Fitting a helical minibinder to a ribonuclease P protein

A surface that mixes oily side chains, hydroxyl groups and positive charges poses a chemical problem: a partner must displace water from the nonpolar parts without leaving the polar groups stranded. The target here, the protein component of Lactococcus ribonuclease P, presented such a mixture across its strands, helices and loops.

Target sequence: MALKKALRIKKKRDFDNIFSARKSTANKKFIVYEIPSQTTHFRAAVSVSKKIGNAVVRNRIKRLVRHALVPLSSELSQTDFVIICRQGVETLSFEEVQKNLAHVLKVSKIYKKV

Starting binder, 67 residues: SERRERVRRARALARRLLAGEEPEFNAIVRRFLRKHGMDPNDPDDVGLVREPFVMAFLMMQGVEYEQ

Backbone model:
Amino acid sequence: MALKKALRIKKKRDFDNIFSARKSTANKKFIVYEIPSQTTHFRAAVSVSKKIGNAVVRNRIKRLVRHALVPLSSELSQTDFVIICRQGVETLSFEEVQKNLAHVLKVSKIYKKV
Amino acid sequence: SERRERVRRARALARRLLAGEEPEFNAIVRRFLRKHGMDPNDPDDVGLVREPFVMAFLMMQGVEYEQ
């Protein structure tokens, strides 16, 4: 039982561990993927579709998403993750962003266990 | 130093990954795109996935990468 730990391997780089063994989860607005890390704070790499708008618009969405994560941080694993913003995210209010993020993060196992 | 060399190698690999020059990474990106109904022949969709995956790689190497 306890053997699946795998402790992170000390292989210096492990593409398979980052990208092939981790699940990604999506809803209509977001795709999320956990990055294995040992950190005391969560960090998110946020990517926004160029179809949504220019760099000014995309950077505003990135800030909105990062800001929406702050209130959720006590409920998240202390880890790094990728958030990919799908087309349509630009129509959401801040509350809707928080709700959609909380939903996809809970489904994805990034959510703190009990 | 050893850390400086590790960072240099990580950045060099990151450039190749972003340029689409690593077939194993490209296959992972394409699989991810298909899983989520995205188009692997659309450069915008490819970049949408490739860029944060490269950032994730740099973060694991201890290199801060911000956009």
């Amino acid at each position: 039982m306890a053997l699946k730990k795998a402790l992170r391997i000390k292989k210096k780089r492990d593409f398979d561990n980052i990208f092939s063994a981790r699940k990604s989860t999506a809803n209509k607005k977001f795709i999320v993927y956990e990055i294995p890390s040992q950190t005391t704070h969560f960090r998110a790499a946020v990517s926004v579709s160029k179809k949504i708008g220019n760099a000014v618009v995309r950077n505003r969405i990135k800030r909105l998403v990062r800001h929406a994560l702050v209130p959720l941080s006590s409920e998240l694993s202390q880890t790094d993750f990728v958030i990919i913003c799908r087309q349509g995210v630009e129509t959401l209010s801040f509350e809707e962003v928080q709700k959609n993020l909380a939903h996809v993060l809970k489904v994805s196992k990034i959510y703190k266990k009990v | 130093s050893e850390r400086r060399e590790r960072v240099r190698r990580a950045r060099a690999l990151a450039r190749r990954l972003l340029a689409g020059e690593e077939p194993e990474f490209n296959a992972i990106v394409r699989r991810f795109l298909r899983k989520h109904g995205m188009d692997p022949n659309d450069p915008d969709d490819v970049g949408l996935v490739r860029e944060p995956f490269v950032m994730a790689f740099l973060m694991m190497q201890g290199v801060e990468y911000e956009q």

All structures and outcomes below came from computation, and no affinity was measured. Each variant was made from the best design so far and compared with it, and its substitutions were carried forward only where stated.

1. Predicted engagement of the target by the Ile28Ser, Asp44Arg variant persisted about unchanged. In binder helix 2, Ile28 had rested on target Phe19, whereas serine only grazed target Asp16. In helix 3, Arg44 still lay against target Lys50 and Lys51, but brought positive charge close to the latter. Binder Met59 gained contact with target Ile35, which may have offset these apparent costs.

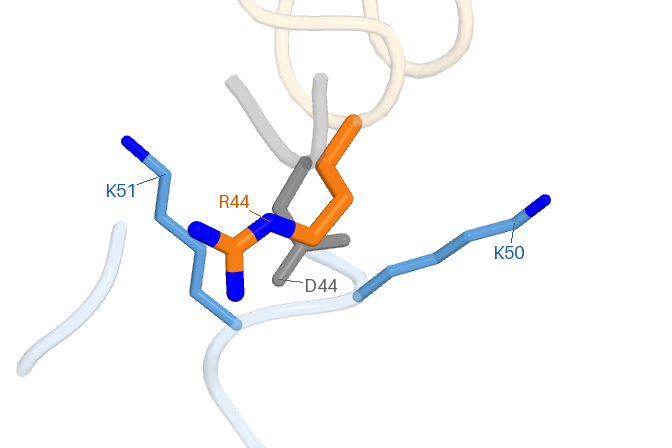
Asp44Arg beside target Lys50 and Lys51, with the old side chain gray, the new one orange and target residues blue. These views use one predicted model apiece and draw its polar contacts as dashes; the discussion ignores those that don't recur across predictions.

2. Leu17Arg, applied to this binder, yielded predicted binding equivalent to that of the best design so far. Leucine in helix 1 had packed against target Phe15, which arginine merely brushed, and binder Phe25 lost contact with target Phe19. Arginine's long hydrocarbon stem may have partly stood in for leucine.

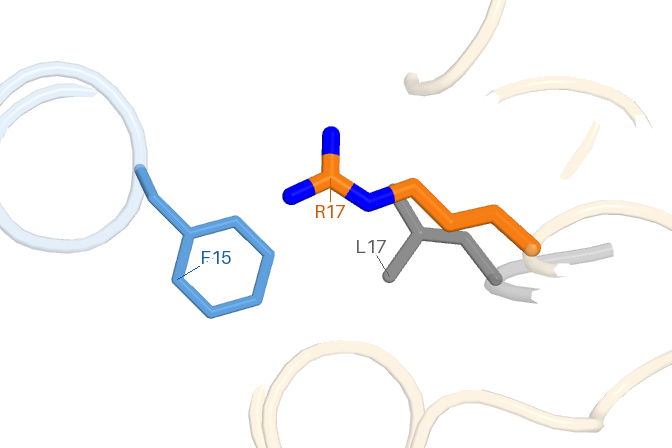
Leu17Arg beside target Phe15.

3. For His36Val with Phe53His, the consequence was far worse predicted binding. His36 in helix 2 had hydrogen-bonded to target Ser24 and Arg86, the latter through its backbone, and touched target Ile31. Phe53 in helix 3 had lain against target Phe19. The variant could not be placed reliably on the target, so its contacts were unknown, and neither substitution could be blamed alone.

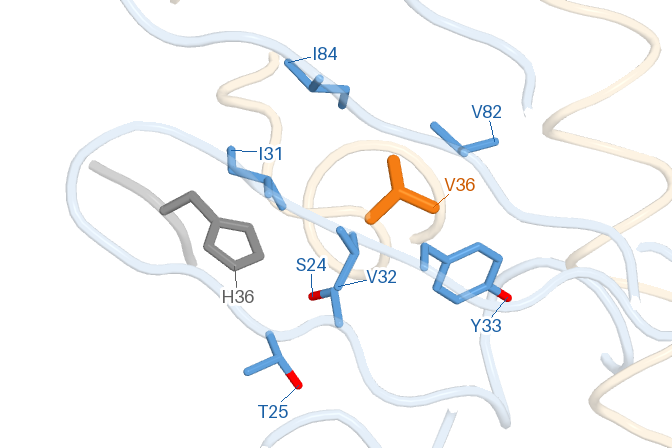
His36Val, laid onto the earlier design's pose, with target residues including Ser24, Ile31 and Tyr33.

4. With Lys35Ile in place, the best design so far was roughly matched in predicted binding. Lys35 in helix 2 had hydrogen-bonded to the side chain and backbone of target Ser24. Isoleucine, whose side chain cannot make such bonds, only skimmed target Ala21 and Ser24. The bonds were probably worth little, as is common where water competes for them.

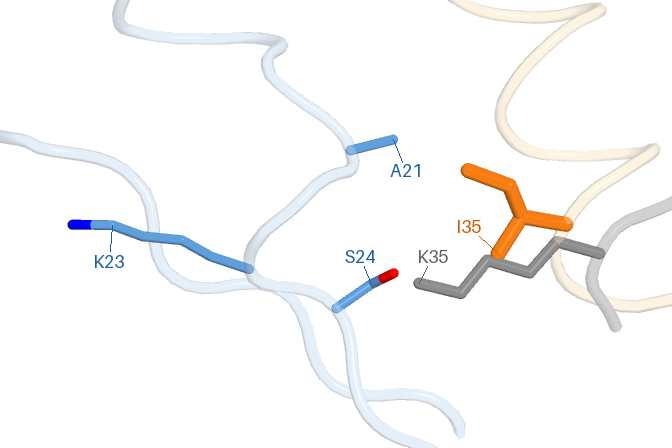
Lys35Ile near target Ala21, Lys23 and Ser24.

5. Modelled engagement of the target by the Leu17Ala, Met55Asp variant waned. Ala17 no longer reached target Phe15, and Asp55 in helix 3 scarcely met target Ala45, against which methionine had packed. A new contact between binder Leu13 and target Lys11 did not compensate. Either lost nonpolar contact or a carboxylate facing a methyl group could have been responsible.

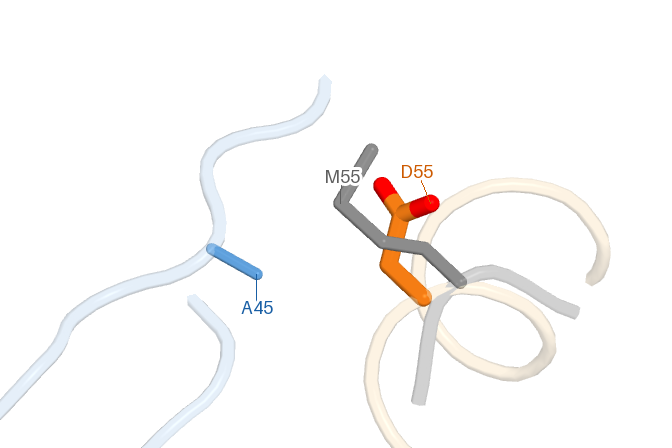
Met55Asp beside target Ala45.

6. Leu48Ala yielded a binder predicted to be tighter, and the substitution was carried forward. Leu48 in helix 3 had contacted target Ser47, Val48, Ser49 and Ile84. Alanine kept the Ser49 contact and a backbone hydrogen bond to Ser47, while binder Asp44 gained a backbone hydrogen bond to target Ser49. The smaller side chain plausibly let the helix settle better against this stretch of the target.

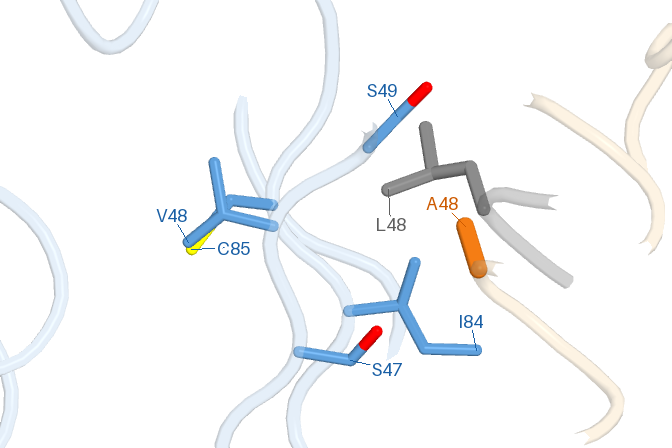
Leu48Ala with target Ser47, Val48, Ser49, Ile84 and Cys85.

7. The consequence of Arg9Leu was a steep fall in predicted binding. Arg9 in helix 1 had leaned on target Leu7, and the variant had no dependable modelled position on the target. Leucine should have suited a nonpolar neighbour, so the old contact did not explain the loss.

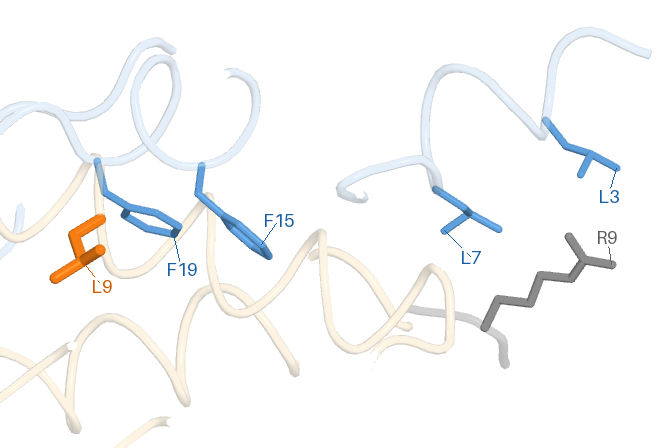
Arg9Leu, laid onto the earlier design's pose, with target Leu3, Leu7, Phe15 and Phe19.

8. With Glu2Arg and Phe53Tyr in place, the best design so far remained the better predicted binder. Position 2 in helix 1 made no lasting target contact with either side chain, and Tyr53 met target Phe19 and Tyr33 as phenylalanine had. The contacts left the decline unexplained, though burying a hydroxyl or reversing a charge might have been costly.

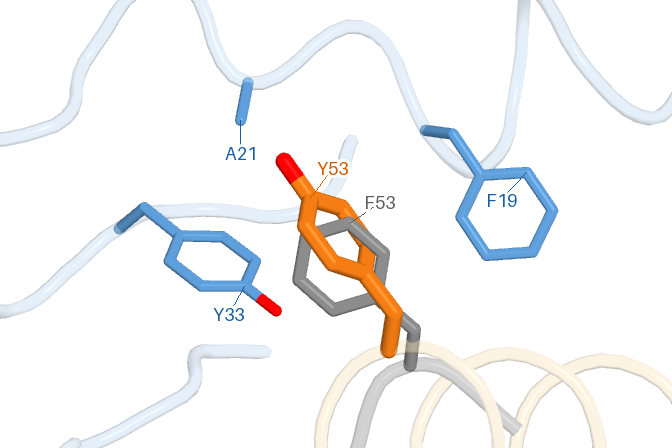
Phe53Tyr with target Phe19, Ala21 and Tyr33.

9. Computed engagement of the target by the Leu17Val variant weakened. Valine lost leucine's contact with target Phe15, although binder Leu13 now touched that ring and binder Ala56 reached target Phe19. Since arginine had been tolerated here and alanine had appeared in a poorer variant, side-chain length seemed to matter more than hydrophobicity alone.

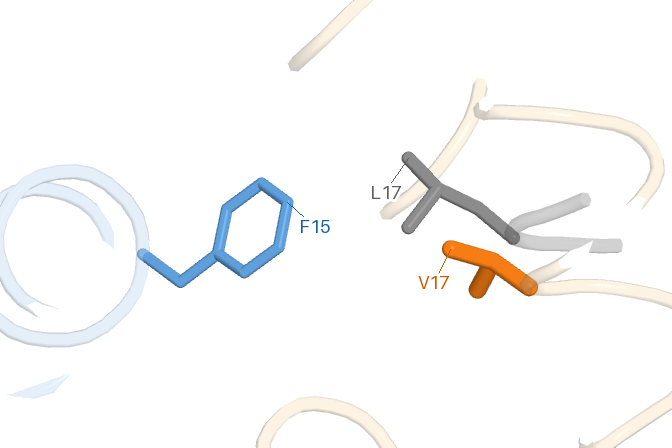
Leu17Val beside target Phe15.

10. Lys35Glu and His36Glu, applied together, yielded a looser predicted binder. Glu35 gave up lysine's hydrogen bonds to target Ala21 and Ser24. Glu36 still bonded to target Ser24 and touched Ile31, but lost histidine's packing against Ser24 and its backbone bond to Arg86. Elsewhere, binder Met60 reached target Pro36. Lysine had been dispensable earlier, which cast suspicion on position 36 or on the adjacent negative charges.

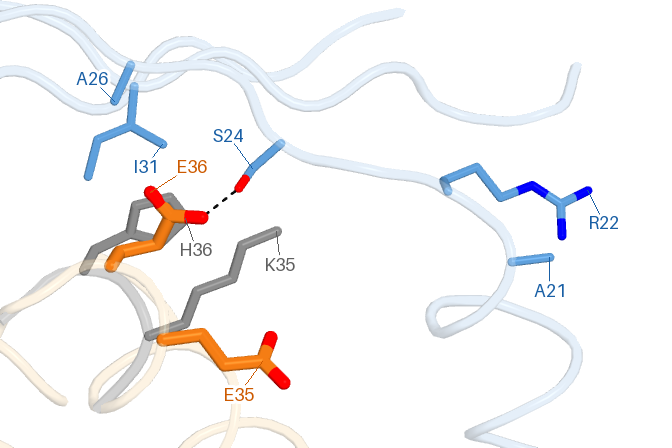
His36Glu and Lys35Glu with target Ala21, Arg22, Ser24, Ala26 and Ile31.

11. For Ile28Trp with Pro52Met, the consequence was improved predicted binding, and both were carried forward. Position 28 kept target Phe19 and exchanged Phe15 for Tyr33. Position 52 in helix 3 kept target Val82 and Ile84 and exchanged Ser47 for Tyr33, giving methionine a largely nonpolar setting. Among other shifts, binder Glu51 gained a hydrogen bond to target Ser47, while binder Leu17 left target Phe15. Better coverage of the target's strands may have helped, but neither substitution was tested alone.

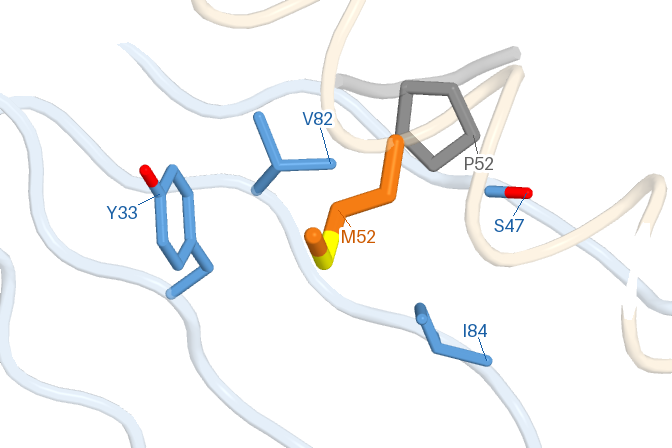
Pro52Met with target Tyr33, Ser47, Val82 and Ile84.

12. With Phe25Tyr and Phe53Asp in place, the best design so far was by a wide margin the better predicted binder. Tyr25 in helix 2 retained target Phe19 and added Ile18. Asp53 lost phenylalanine's contacts with both, instead touching and hydrogen-bonding to target Tyr33. Trading a ring for a charge beside this oily patch was the likelier cause, although the pairing left that unproven.

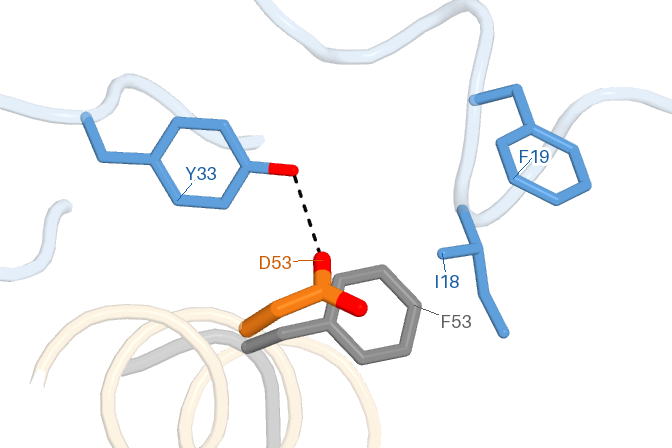
Phe53Asp with target Ile18, Phe19 and Tyr33.

13. Predicted engagement of the target by the Trp28Gln, Phe32Leu variant held about steady. Gln28 stayed on target Phe19 but lost Tyr33. In helix 2, Phe32 had covered target Ser24, Ile31 and Tyr33, whereas leucine only grazed Ser24. Gains elsewhere, including binder Glu22 against target Phe15 and a bond from binder Lys35 to the target's Ser24 backbone, may have balanced the losses.

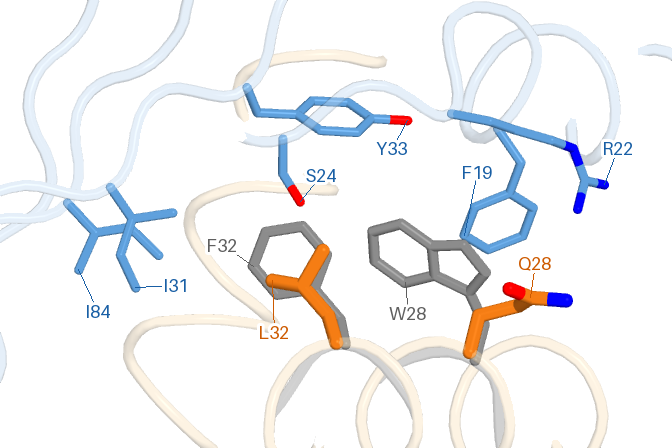
Trp28Gln and Phe32Leu with target residues including Phe19, Ser24, Ile31 and Tyr33.

14. Leu13Arg with Asp44Glu yielded a binder expected to hold the target more loosely. Leu13 in helix 1 had brushed target Leu7, and arginine found no stable partner. Glu44 preserved the contacts with target Ser49, Lys50 and Lys51, except for aspartate's hydrogen bond to the Lys51 backbone. The longer acid may have fitted less well, or the added positive charge may have been unwelcome near a basic target.

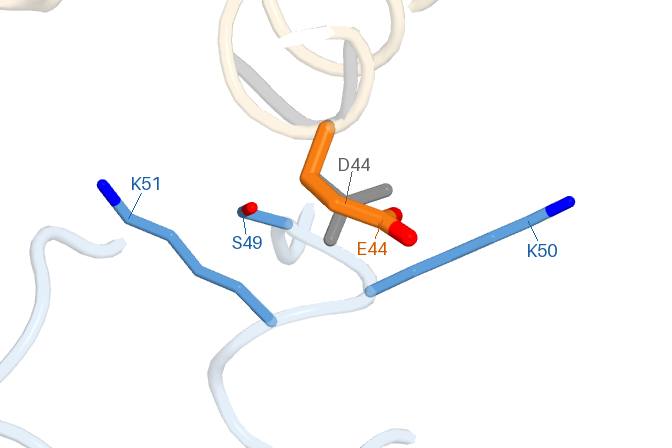
Asp44Glu with target Ser49, Lys50 and Lys51.

15. The consequence of Phe32Met was much weaker predicted binding. Methionine kept only a glancing contact with target Ser24 and none of the ring's packing against Ile31 and Tyr33. Binder Met38 and Asp45 also lost packing against target Ile31 and Lys51, respectively. Leucine had shed the same ring contacts without penalty alongside Trp28Gln, so the ring's value may have depended on its neighbours; the contacts did not settle this.

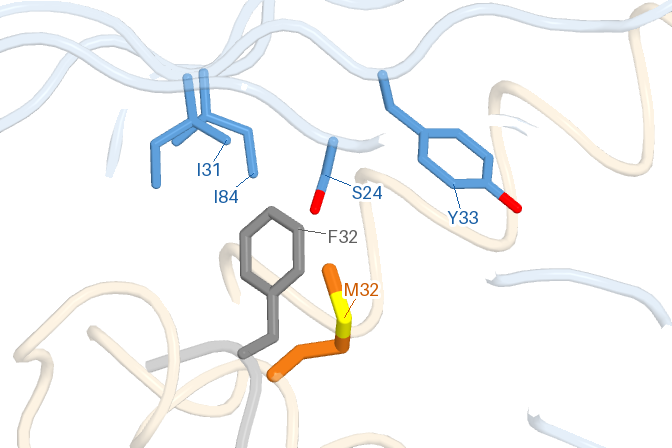
Phe32Met with target Ser24, Ile31, Tyr33 and Ile84.

16. With Leu13Phe and Trp28Ile in place, the best design so far was outperformed in predicted binding, and both were kept. Where leucine had hardly reached target Leu7, Phe13 nestled against target Ile9, Phe15 and Phe19. The restored Ile28 kept target Phe19 and traded Tyr33 for Phe15. Binder Arg31 gained a hydrogen bond to target Ser20 and binder Phe57 met target Phe19, while some strand contacts lapsed. Together, the substitutions probably enclosed the target's aromatic patch more fully.

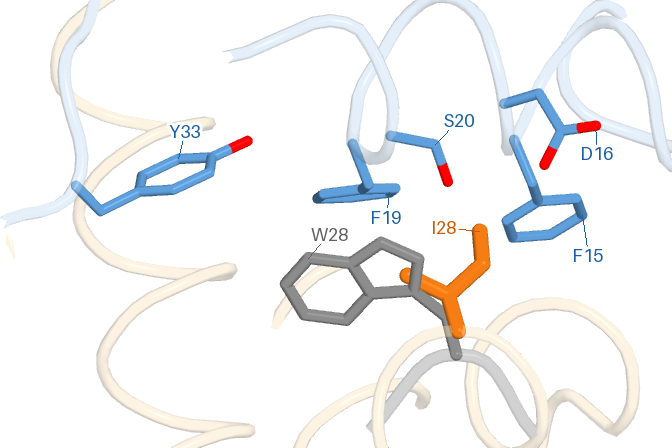
Trp28Ile with target Phe15, Asp16, Phe19, Ser20 and Tyr33.

This last variant was the best overall, with a confidently modelled interface and far better predicted binding than the start. It carried Leu13Phe, Leu48Ala and Pro52Met, position 28 having returned to isoleucine.

Final binder: SERRERVRRARAFARRLLAGEEPEFNAIVRRFLRKHGMDPNDPDDVGAVREMFVMAFLMMQGVEYEQ

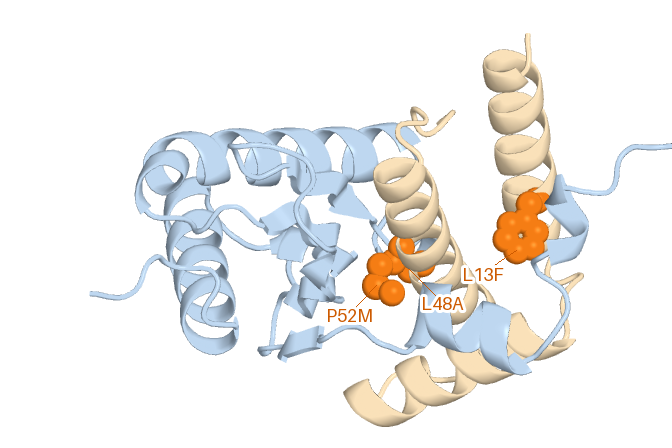
The final complex, with the target pale blue, the binder pale orange and side chains that differ from the start as orange spheres.

The predictions favored nonpolar cover for target Phe15 and Phe19, supplied by binder Phe13, Phe25, Phe53 and Phe57, a long side chain at 17, and isoleucine at the more tolerant position 28. Over the target's strands, they favored a small alanine at binder position 48, the only gain traced to a single substitution, in a design with Met52, Phe32 and the hydrogen-bonding His36. Binder Asp42 and Asp45 paired with target Lys51 but were never varied, and binder Lys35 appeared replaceable by isoleucine.

The predictions argued against Arg9Leu, Leu17Val and Phe32Met individually. Less certainly, because the substitutions came in pairs, they disfavored more polar replacements for Phe53, loss of His36, aspartate at 55, and arginine at 13 with glutamate at 44. Overall, they favored a binder that surrounded the target's aromatic rings with nonpolar side chains and left room for backbone hydrogen bonds to target Ser47 and Ser49.